Student: A glutamate offers both a charged side chain and a stretch of strand backbone on our target, the transcriptional antiterminator Rof from Methylotuvimicrobium. What suits such a surface?

The target is: MKNQPIACEFHDYIEIACMYGYRVKLMLTEHRIVEGKATDILTEQDKREFLVIDNGERQKVELSEIVEMETRTPGAKFQNIRFK

The starting antibody Fv, numbered sequentially along each chain, is: VH: EVQLVESGGGLVKPGGSLRLSCAASGFTISIYAMHWVRQAPGKGLEWVSSISGAFGDIYYADSVKGRFTISRDNSGNSLFLQMNSLRVEDTAVYYCARVNYYYSSGSSPSGVFNWGQGTLVTVSS VL: QSVLTQTPSASGTPGQRVTISCSGSRSNMESTTIYWFQQFPGAAPQLLIYRNNRRASGVPARFSGSKSDTSASLAISGLRSEDEAHYYCAATVFSKPVWVFGGGTKVTVL

Co-folded model of the target and the binder:
């Protein structure tokens, strides 16, 4: 098991981003970065949850790897959420 | 297979201009960070400029700010470096590079950092 | 721009272990991820090590990387004549695709 589950508060921010289709910059563990439109949350059989990002490809980001989410959508309900 | 092919290098006088191109294949240029890195003859590597993935945030080394402009054409899958007000110290082989930041920590991705072959820019009177 | 310092040269005989160091200020090293590149004469650089200590695909296990609070190291165990090349460390900072390269180390196999 690489990462712990995220707190419910942070899960709610991810759900909001998907609901409104926010364009987000994700800063991940080990200095990785993913940018694009938040579209969905997927749960795999082992209970790991993934945020689906569309940036011309469909990319899956495990929620437990997210360090910070910056919204780039004008008028978004939040600007920066630090998960860790 | 990821491939990067630079072109547009050549001989130019100080104060002149050149436009470098980098044709990308095997991947979609808009989702990766793209970079220019240069190497003066007999010297080390020097980062020049970057453009981030989907949002296109742009960064420059202090030595080139105001003179160089990085850009990309996503439909043509190409990266560019417009070099103006060239100086003798800009003489170098210019490399195009792709960096993949978004693999999972447990994976072993191929192509984390890919280099082109380089194009030589010579600035002399 | 941050500075990464490498010694300009290192040497060894076949079979020996050679270690190349890459150092910077504590503030620069604490918030960075280190990469190592190999460059043969007349060729483009090639990635050896990413994320401080992960080998790139196809890189032999005799290459290894490590990082501390103030420095990073590349070790070549079982040195071979084909390892004669220039080696560069590079650092990138969290959240920005900005890079700093070390000055390079020429490894000579005696």
């Amino acid at each position: 098991m690489k990462n712990q589950p995220i707190a419910c508060e942070f899960h709610d921010y991810i759900e909001i981003a998907c609901m409104y289709g926010y364009r987000v910059k994700l800063m991940l563990t080990e200095h990785r970065i993913v940018e694009g439109k938040a579209t969905d949350i997927l749960t795999e059989q082992d209970k790991r949850e993934f945020l689906v990002i569309d940036n011309g490809e469909r990319q899956k980001v495990e929620l437990s790897e997210i360090v910070e989410m910056e919204t780039r959508t004008p008028g978004a309900k939040f600007q920066n959420i630090r998960f860790k | 297979e990821v491939q990067l092919v630079e072109s547009g290098g050549g001989l130019v006088k100080p104060g002149g201009s050149l436009r470098l191109s980098c044709a990308a294949s095997g991947f979609t240029i808009s989702i990766y960070a793209m970079h220019w890195v240069r190497q003066a003859p007999g010297k080390g590597l020097e980062w020049v400029s970057s453009i981030s993935g989907a949002f296109g945030d742009i960064y420059y080394a202090d030595s080139v700010k105001g003179r160089f402009t990085i850009s990309r054409d996503n439909s043509g899958n190409s990266l560019f470096l417009q070099m103006n007000s060239l100086r003798v110290e800009d003489t170098a082989v210019y490399y195009c590079a792709r960096v993949n930041y978004y693999y999972s920590s447990g994976s072993s991705p191929s192509g984390v950092f890919n280099w082109g072959q380089g194009t030589l820019v010579t600035v002399s009177s | 721009q941050s500075v990464l310092t490498q010694t300009p040269s290192a040497s060894g005989t076949p079979g020996q272990r050679v270690t190349i160091s890459c150092s910077g200020s504590r503030s620069n090293m604490e918030s960075t991820t280190i990469y190592w590149f190999q460059q043969f004469p007349g060729a483009a650089p090639q990635l050896l090590i990413y994320r401080n200590n992960r080998r790139a695909s196809g890189v032999p296990a005799r290459f290894s990387g490590s990082k501390s609070d103030t420095s990073a190291s590349l070790a070549i165990s079982g040195l071979r004549s084909e390892d004669e090349a220039h080696y560069y460390c590079a650092a990138t900072v969290f959240s920005k695709p900005v890079w700093v390269f070390g000055g390079g180390t020429k490894v000579t196999v005696l």

Tutor: Every structure and outcome here is a prediction, untested by experiment. The starting design, our first incumbent, has no reliable placement on Rof.

Student: Could leucine in place of heavy Gly106, in CDR-H3, cost the binder some grip?

Tutor: No, the predicted grip stays about the same. Leucine rests against target Phe50, but this hydrophobic contact brings no clear gain and is not kept.

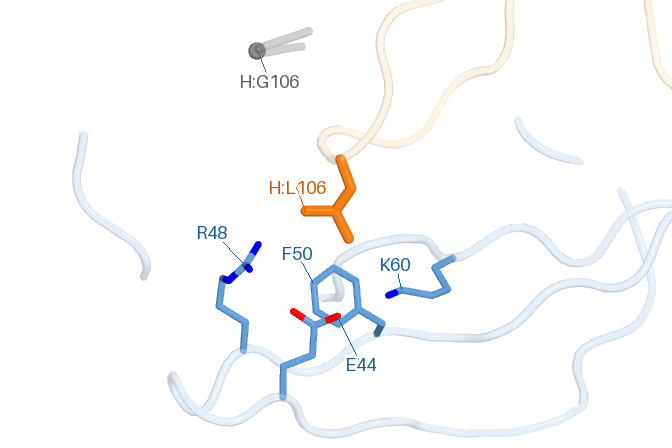
Leucine (orange) in place of heavy Gly106 (gray), with target Glu44, Arg48, Phe50 and Lys60 (blue), the old binder overlaid on the new pose. In every panel, a dashed line is a polar contact in that particular model; the text goes by what most predictions agree on, which may be fewer bonds.

Student: Would glutamine in place of heavy Ser107, isoleucine in place of light Thr32 and tyrosine in place of light Phe94 disrupt binding?

Tutor: No, they enhance predicted binding and give us a new incumbent. Light Tyr94, in CDR-L3, lies against target Met27 and His31 and hydrogen-bonds to target Glu68 and Arg82. Light Ile32 grazes that histidine and heavy Gln107 makes no lasting contact, though this step cannot apportion credit.

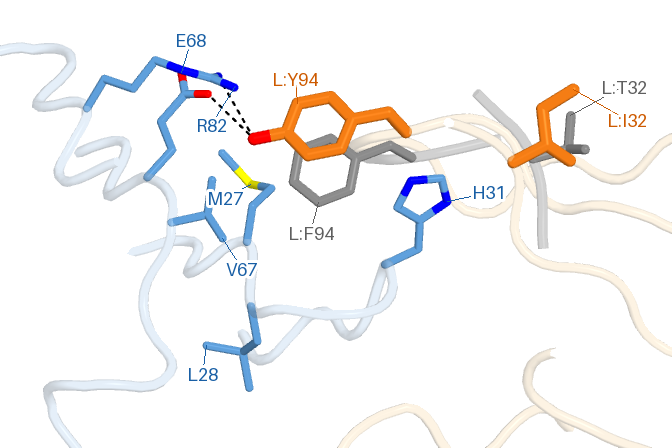
Tyrosine at light 94 and isoleucine at light 32, with target Met27, His31, Glu68 and Arg82.

Student: Does tyrosine in place of heavy Gly56, with asparagine in place of light Tyr94, improve binding?

Tutor: No, predicted binding is far worse, with no dependable pose. Asparagine lacks tyrosine's ring and reach, while a ring at heavy 56 may crowd target Glu35, which the glycine brushes. Either could be responsible.

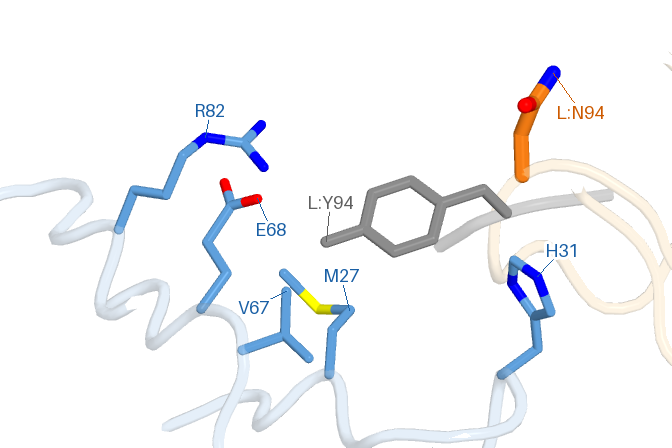
Asparagine in place of light Tyr94, with target Met27, His31, Glu68 and Arg82.

Student: Would phenylalanine in place of light Tyr94 count as affinity maturation?

Tutor: No, it erodes predicted affinity, and the pose becomes uncertain. Only the hydroxyl is removed, suggesting that its hydrogen bonds to target Glu68 and Arg82 help anchor the binder.

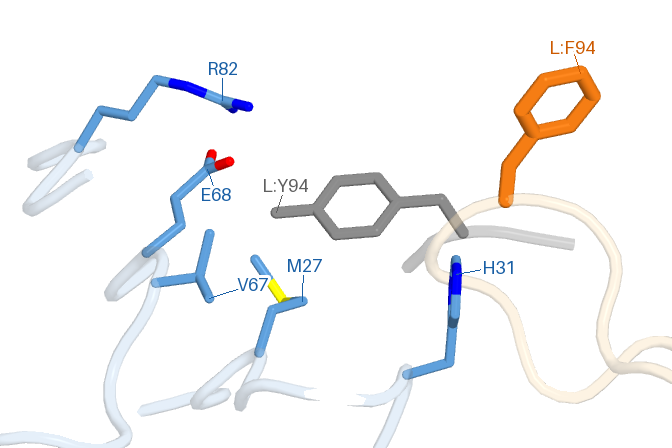
Phenylalanine in place of light Tyr94, with target Met27, His31, Glu68 and Arg82.

Student: Do histidine in place of heavy Tyr101 and aspartate in place of heavy Ser108 strengthen binding?

Tutor: Yes, modelled binding strengthens, and both CDR-H3 substitutions join the incumbent. Histidine sits against target Arg32 and Ile33 just as tyrosine does, and heavy 108 has no stable contact either way. The contacts leave the gain unexplained.

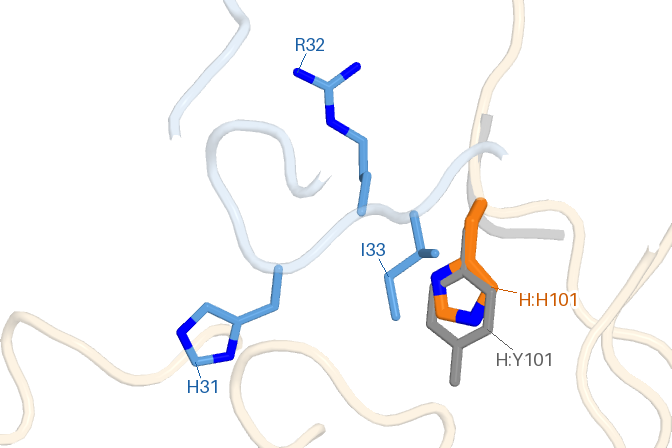
Histidine in place of heavy Tyr101, with target His31, Arg32 and Ile33.

Student: Could lysine in place of heavy Ser52, valine in place of light Arg51 and asparagine in place of light Thr92 cost some grip?

Tutor: Yes, the computed grip loosens greatly, leaving no trustworthy pose. In the incumbent, the serine hydrogen-bonds to target Glu35, the arginine forms a salt bridge with target Glu30, and the threonine hydrogen-bonds to target His31. Disturbing any of these could matter.

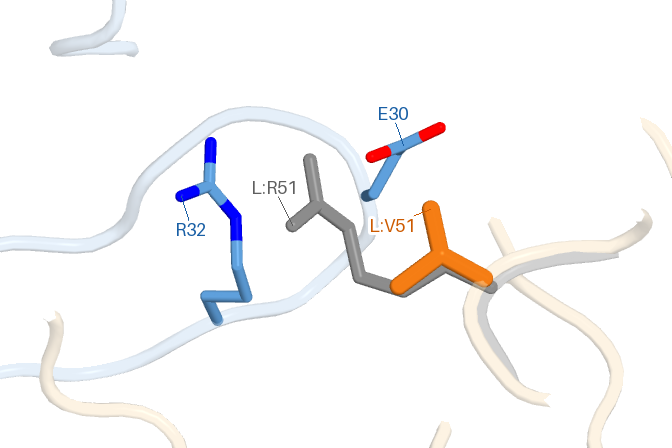
Valine in place of light Arg51, overlaid on the earlier pose, with target Glu30 and Arg32.

Student: Would arginine in place of heavy Ser52 and glutamate in place of heavy His101 disrupt binding?

Tutor: Yes, predicted binding is severely disrupted, and the placement is unresolved. The charges look complementary to target Glu35 and Arg32, but arginine may not fit the serine's space, and glutamate may miss the ring's packing.

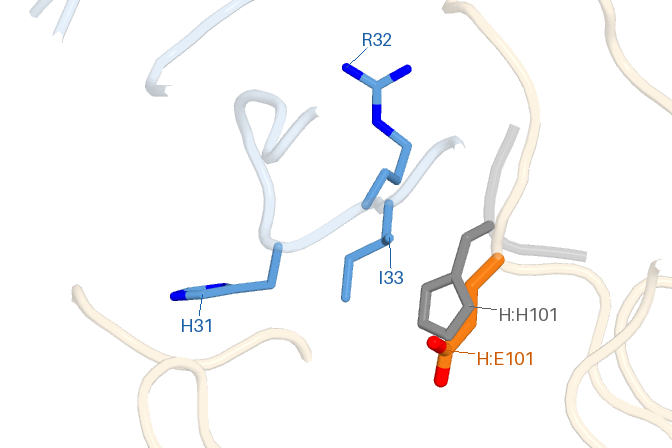
Glutamate in place of heavy His101, with target His31, Arg32 and Ile33.

Student: Do aspartate in place of heavy Ser52 and tyrosine in place of heavy Phe55, both in CDR-H2, improve binding?

Tutor: No, modelled binding is much worse, without a settled pose. Aspartate may repel target Glu35. The phenylalanine nestles among target Arg23, Val24, Lys25, Glu35, Gly36 and Arg72, where an added hydroxyl might not fit.

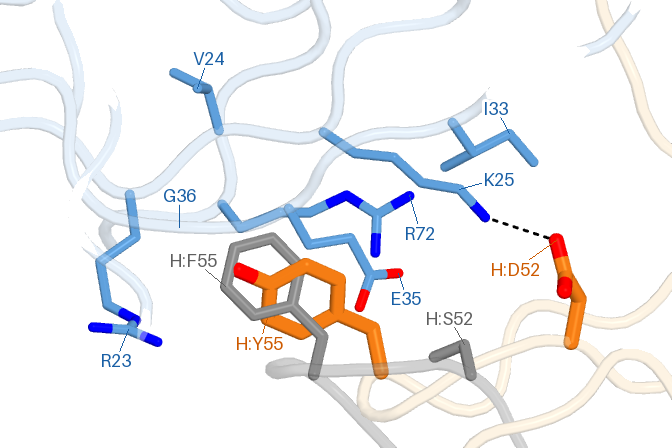
Tyrosine at heavy 55 and aspartate at heavy 52, with target Arg23, Lys25, Glu35 and Arg72.

Student: Would tryptophan in place of heavy Asp57 and methionine in place of heavy His101 mature affinity?

Tutor: No, expected affinity erodes sharply, and no clear pose emerges. Tryptophan cannot reproduce the aspartate's salt bridge to target Arg72, and flexible methionine may fit target Arg32 and Ile33 less well than a ring.

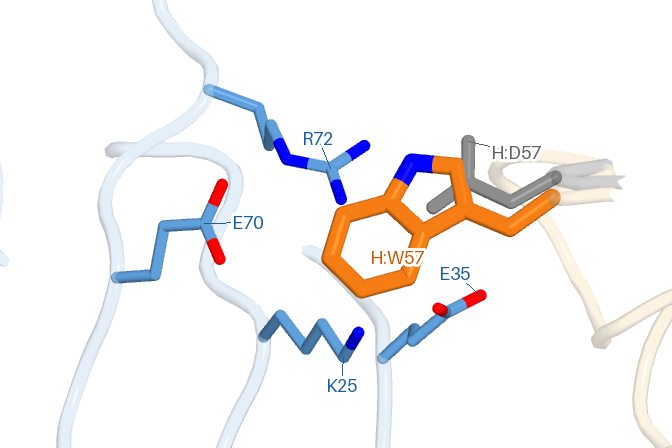
Tryptophan in place of heavy Asp57, overlaid on the earlier pose, with target Lys25, Glu35, Glu70 and Arg72.

Student: Do phenylalanine in place of light Ile32 and serine in place of light Thr33, in CDR-L1, strengthen binding?

Tutor: No, predicted binding weakens. Light 32 still only skims target His31. Serine leans on that histidine, giving up threonine's packing and hydrogen bond with target Glu30, and light Thr92 loses a hydrogen bond to the histidine. Those losses plausibly explain the decline.

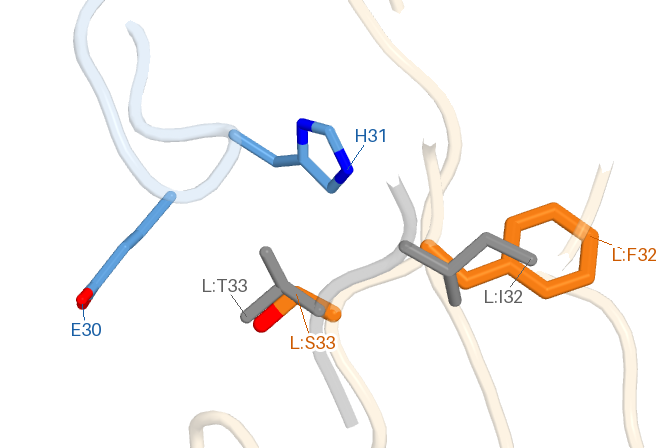
Serine at light 33 and phenylalanine at light 32, with target Glu30 and His31.

Student: Could leucine in place of heavy Phe55, tyrosine in place of heavy Asp57 and valine in place of light Tyr94 cost some grip?

Tutor: Yes, the modelled grip loosens drastically, and the pose is doubtful. This step removes two well-packed rings, the tyrosine's hydrogen bonds and the salt bridge to target Arg72, so blame cannot be assigned.

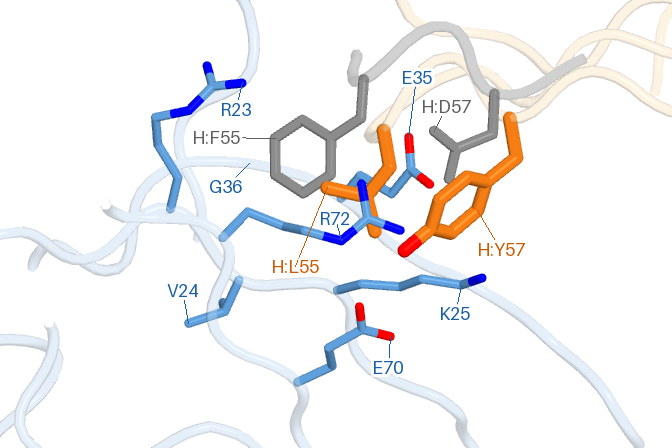
Leucine at heavy 55 and tyrosine at heavy 57, overlaid on the earlier pose, with target Arg23, Lys25, Glu35 and Arg72.

Student: Would proline in place of light Ser95 disrupt binding?

Tutor: Yes, predicted binding suffers. Serine lies against target Met27 and makes a backbone hydrogen bond to target Lys25; proline, rigid and lacking an amide hydrogen, merely brushes them. Backbone bonds from heavy Gly53 to target Glu35 and light Thr92 to target His31 also vanish, suggesting a wider shift.

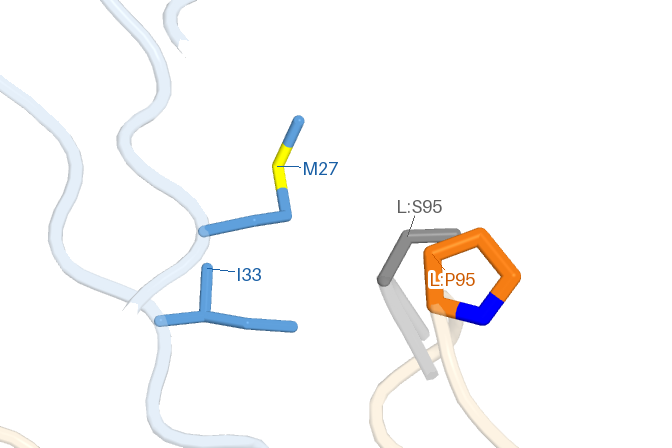
Proline in place of light Ser95, with target Met27 and Ile33.

Student: Does aspartate in place of light Pro97, in CDR-L3, improve binding?

Tutor: Yes, in the prediction, and it enters the incumbent. Proline hardly reaches target Ile33, while aspartate sits near target Glu35, a seemingly unfavorable pairing. However, heavy Asp57 gains a salt bridge to target Lys25, and heavy His101 a backbone hydrogen bond to target Arg32, so the benefit may be indirect.

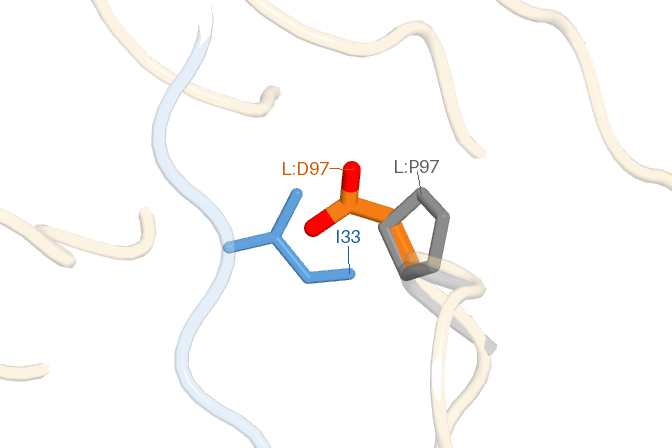
Aspartate in place of light Pro97, with target Ile33.

Student: Would threonine in place of heavy Ser104, asparagine in place of heavy Gly111 and lysine in place of light Val93 mature affinity?

Tutor: No, computed affinity erodes. Before and after, heavy 104 grazes target Glu65, light 93 grazes target His31, and heavy 111 has no persistent contact. The contacts offer no explanation.

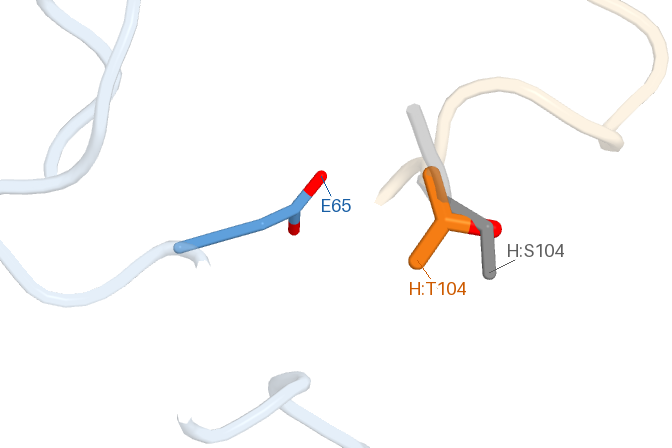
Threonine in place of heavy Ser104, with target Glu65.

Student: Does arginine in place of heavy Gly53 strengthen binding?

Tutor: No, predicted binding gets far weaker, with no credible pose. This CDR-H2 glycine hydrogen-bonds through its backbone to target Glu35, an approach probably too close for a long side chain.

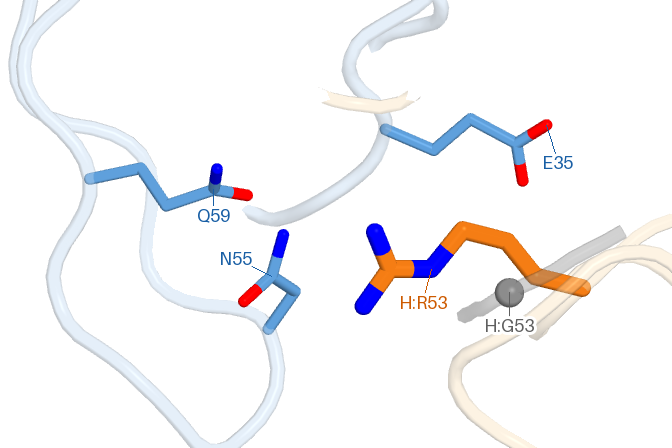
Arginine in place of heavy Gly53, with target Glu35, Asn55 and Gln59.

Student: Could lysine in place of light Val93, alone, cost some grip?

Tutor: Yes, the predicted grip loosens greatly. The faint contact with target His31 disappears, as do hydrogen bonds from heavy His101 to target Arg32 and Ile33, and one from light Thr92 to target His31. Valine may support the loops' shape. Why the earlier combination containing this lysine suffers less is unclear.

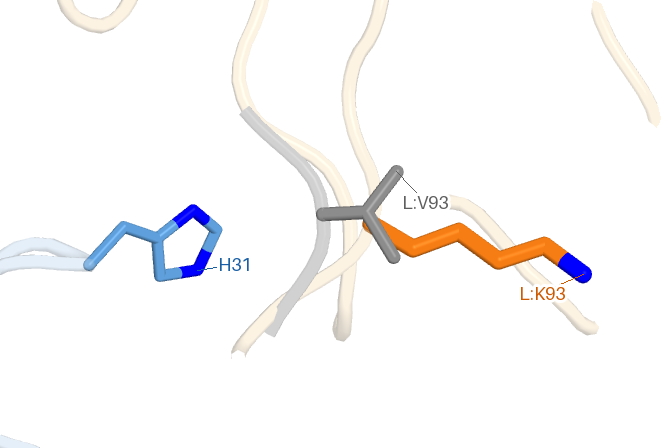
Lysine in place of light Val93, with target His31.

Student: Which design is best overall?

Tutor: The incumbent: VH: EVQLVESGGGLVKPGGSLRLSCAASGFTISIYAMHWVRQAPGKGLEWVSSISGAFGDIYYADSVKGRFTISRDNSGNSLFLQMNSLRVEDTAVYYCARVNHYYSSGQDPSGVFNWGQGTLVTVSS VL: QSVLTQTPSASGTPGQRVTISCSGSRSNMESITIYWFQQFPGAAPQLLIYRNNRRASGVPARFSGSKSDTSASLAISGLRSEDEAHYYCAATVYSKDVWVFGGGTKVTVL

It carries heavy His101, Gln107 and Asp108, and light Ile32, Tyr94 and Asp97. Its predicted binding far exceeds the starting design's, with moderate confidence in the interface.

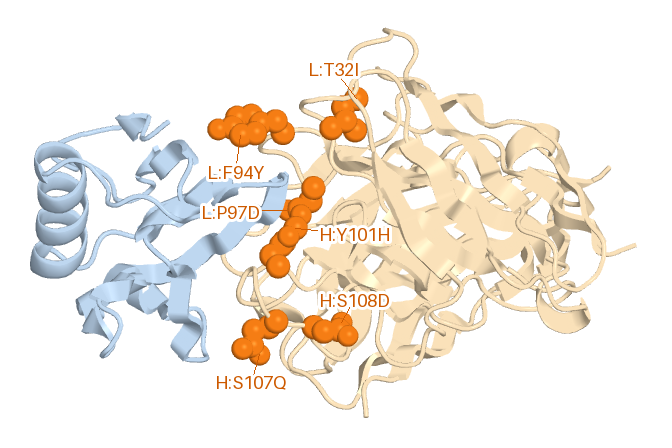
The final complex, target pale blue and binder pale orange, with substituted side chains as orange spheres.

Student: What does this target want from a binder?

Tutor: The predictions favor small residues at heavy 52 and 53, hydrogen-bonding to target Glu35 on its strand, alongside phenylalanine at heavy 55 and aspartate at heavy 57, which pairs with target Lys25 and Arg72. Heavy His101, Tyr102 and Tyr103 lay rings along that strand, though the tyrosines are never varied and several other positions change only in combination.

On the light chain, they favor tyrosine with its hydroxyl at 94, valine at 93, serine at 95 and aspartate at 97, with Thr33, Arg51 and Thr92 holding the target's Glu30 and His31. They argue against bulk at heavy 52 or 53, lysine at light 93, proline at light 95, and choosing substitutions by charge alone.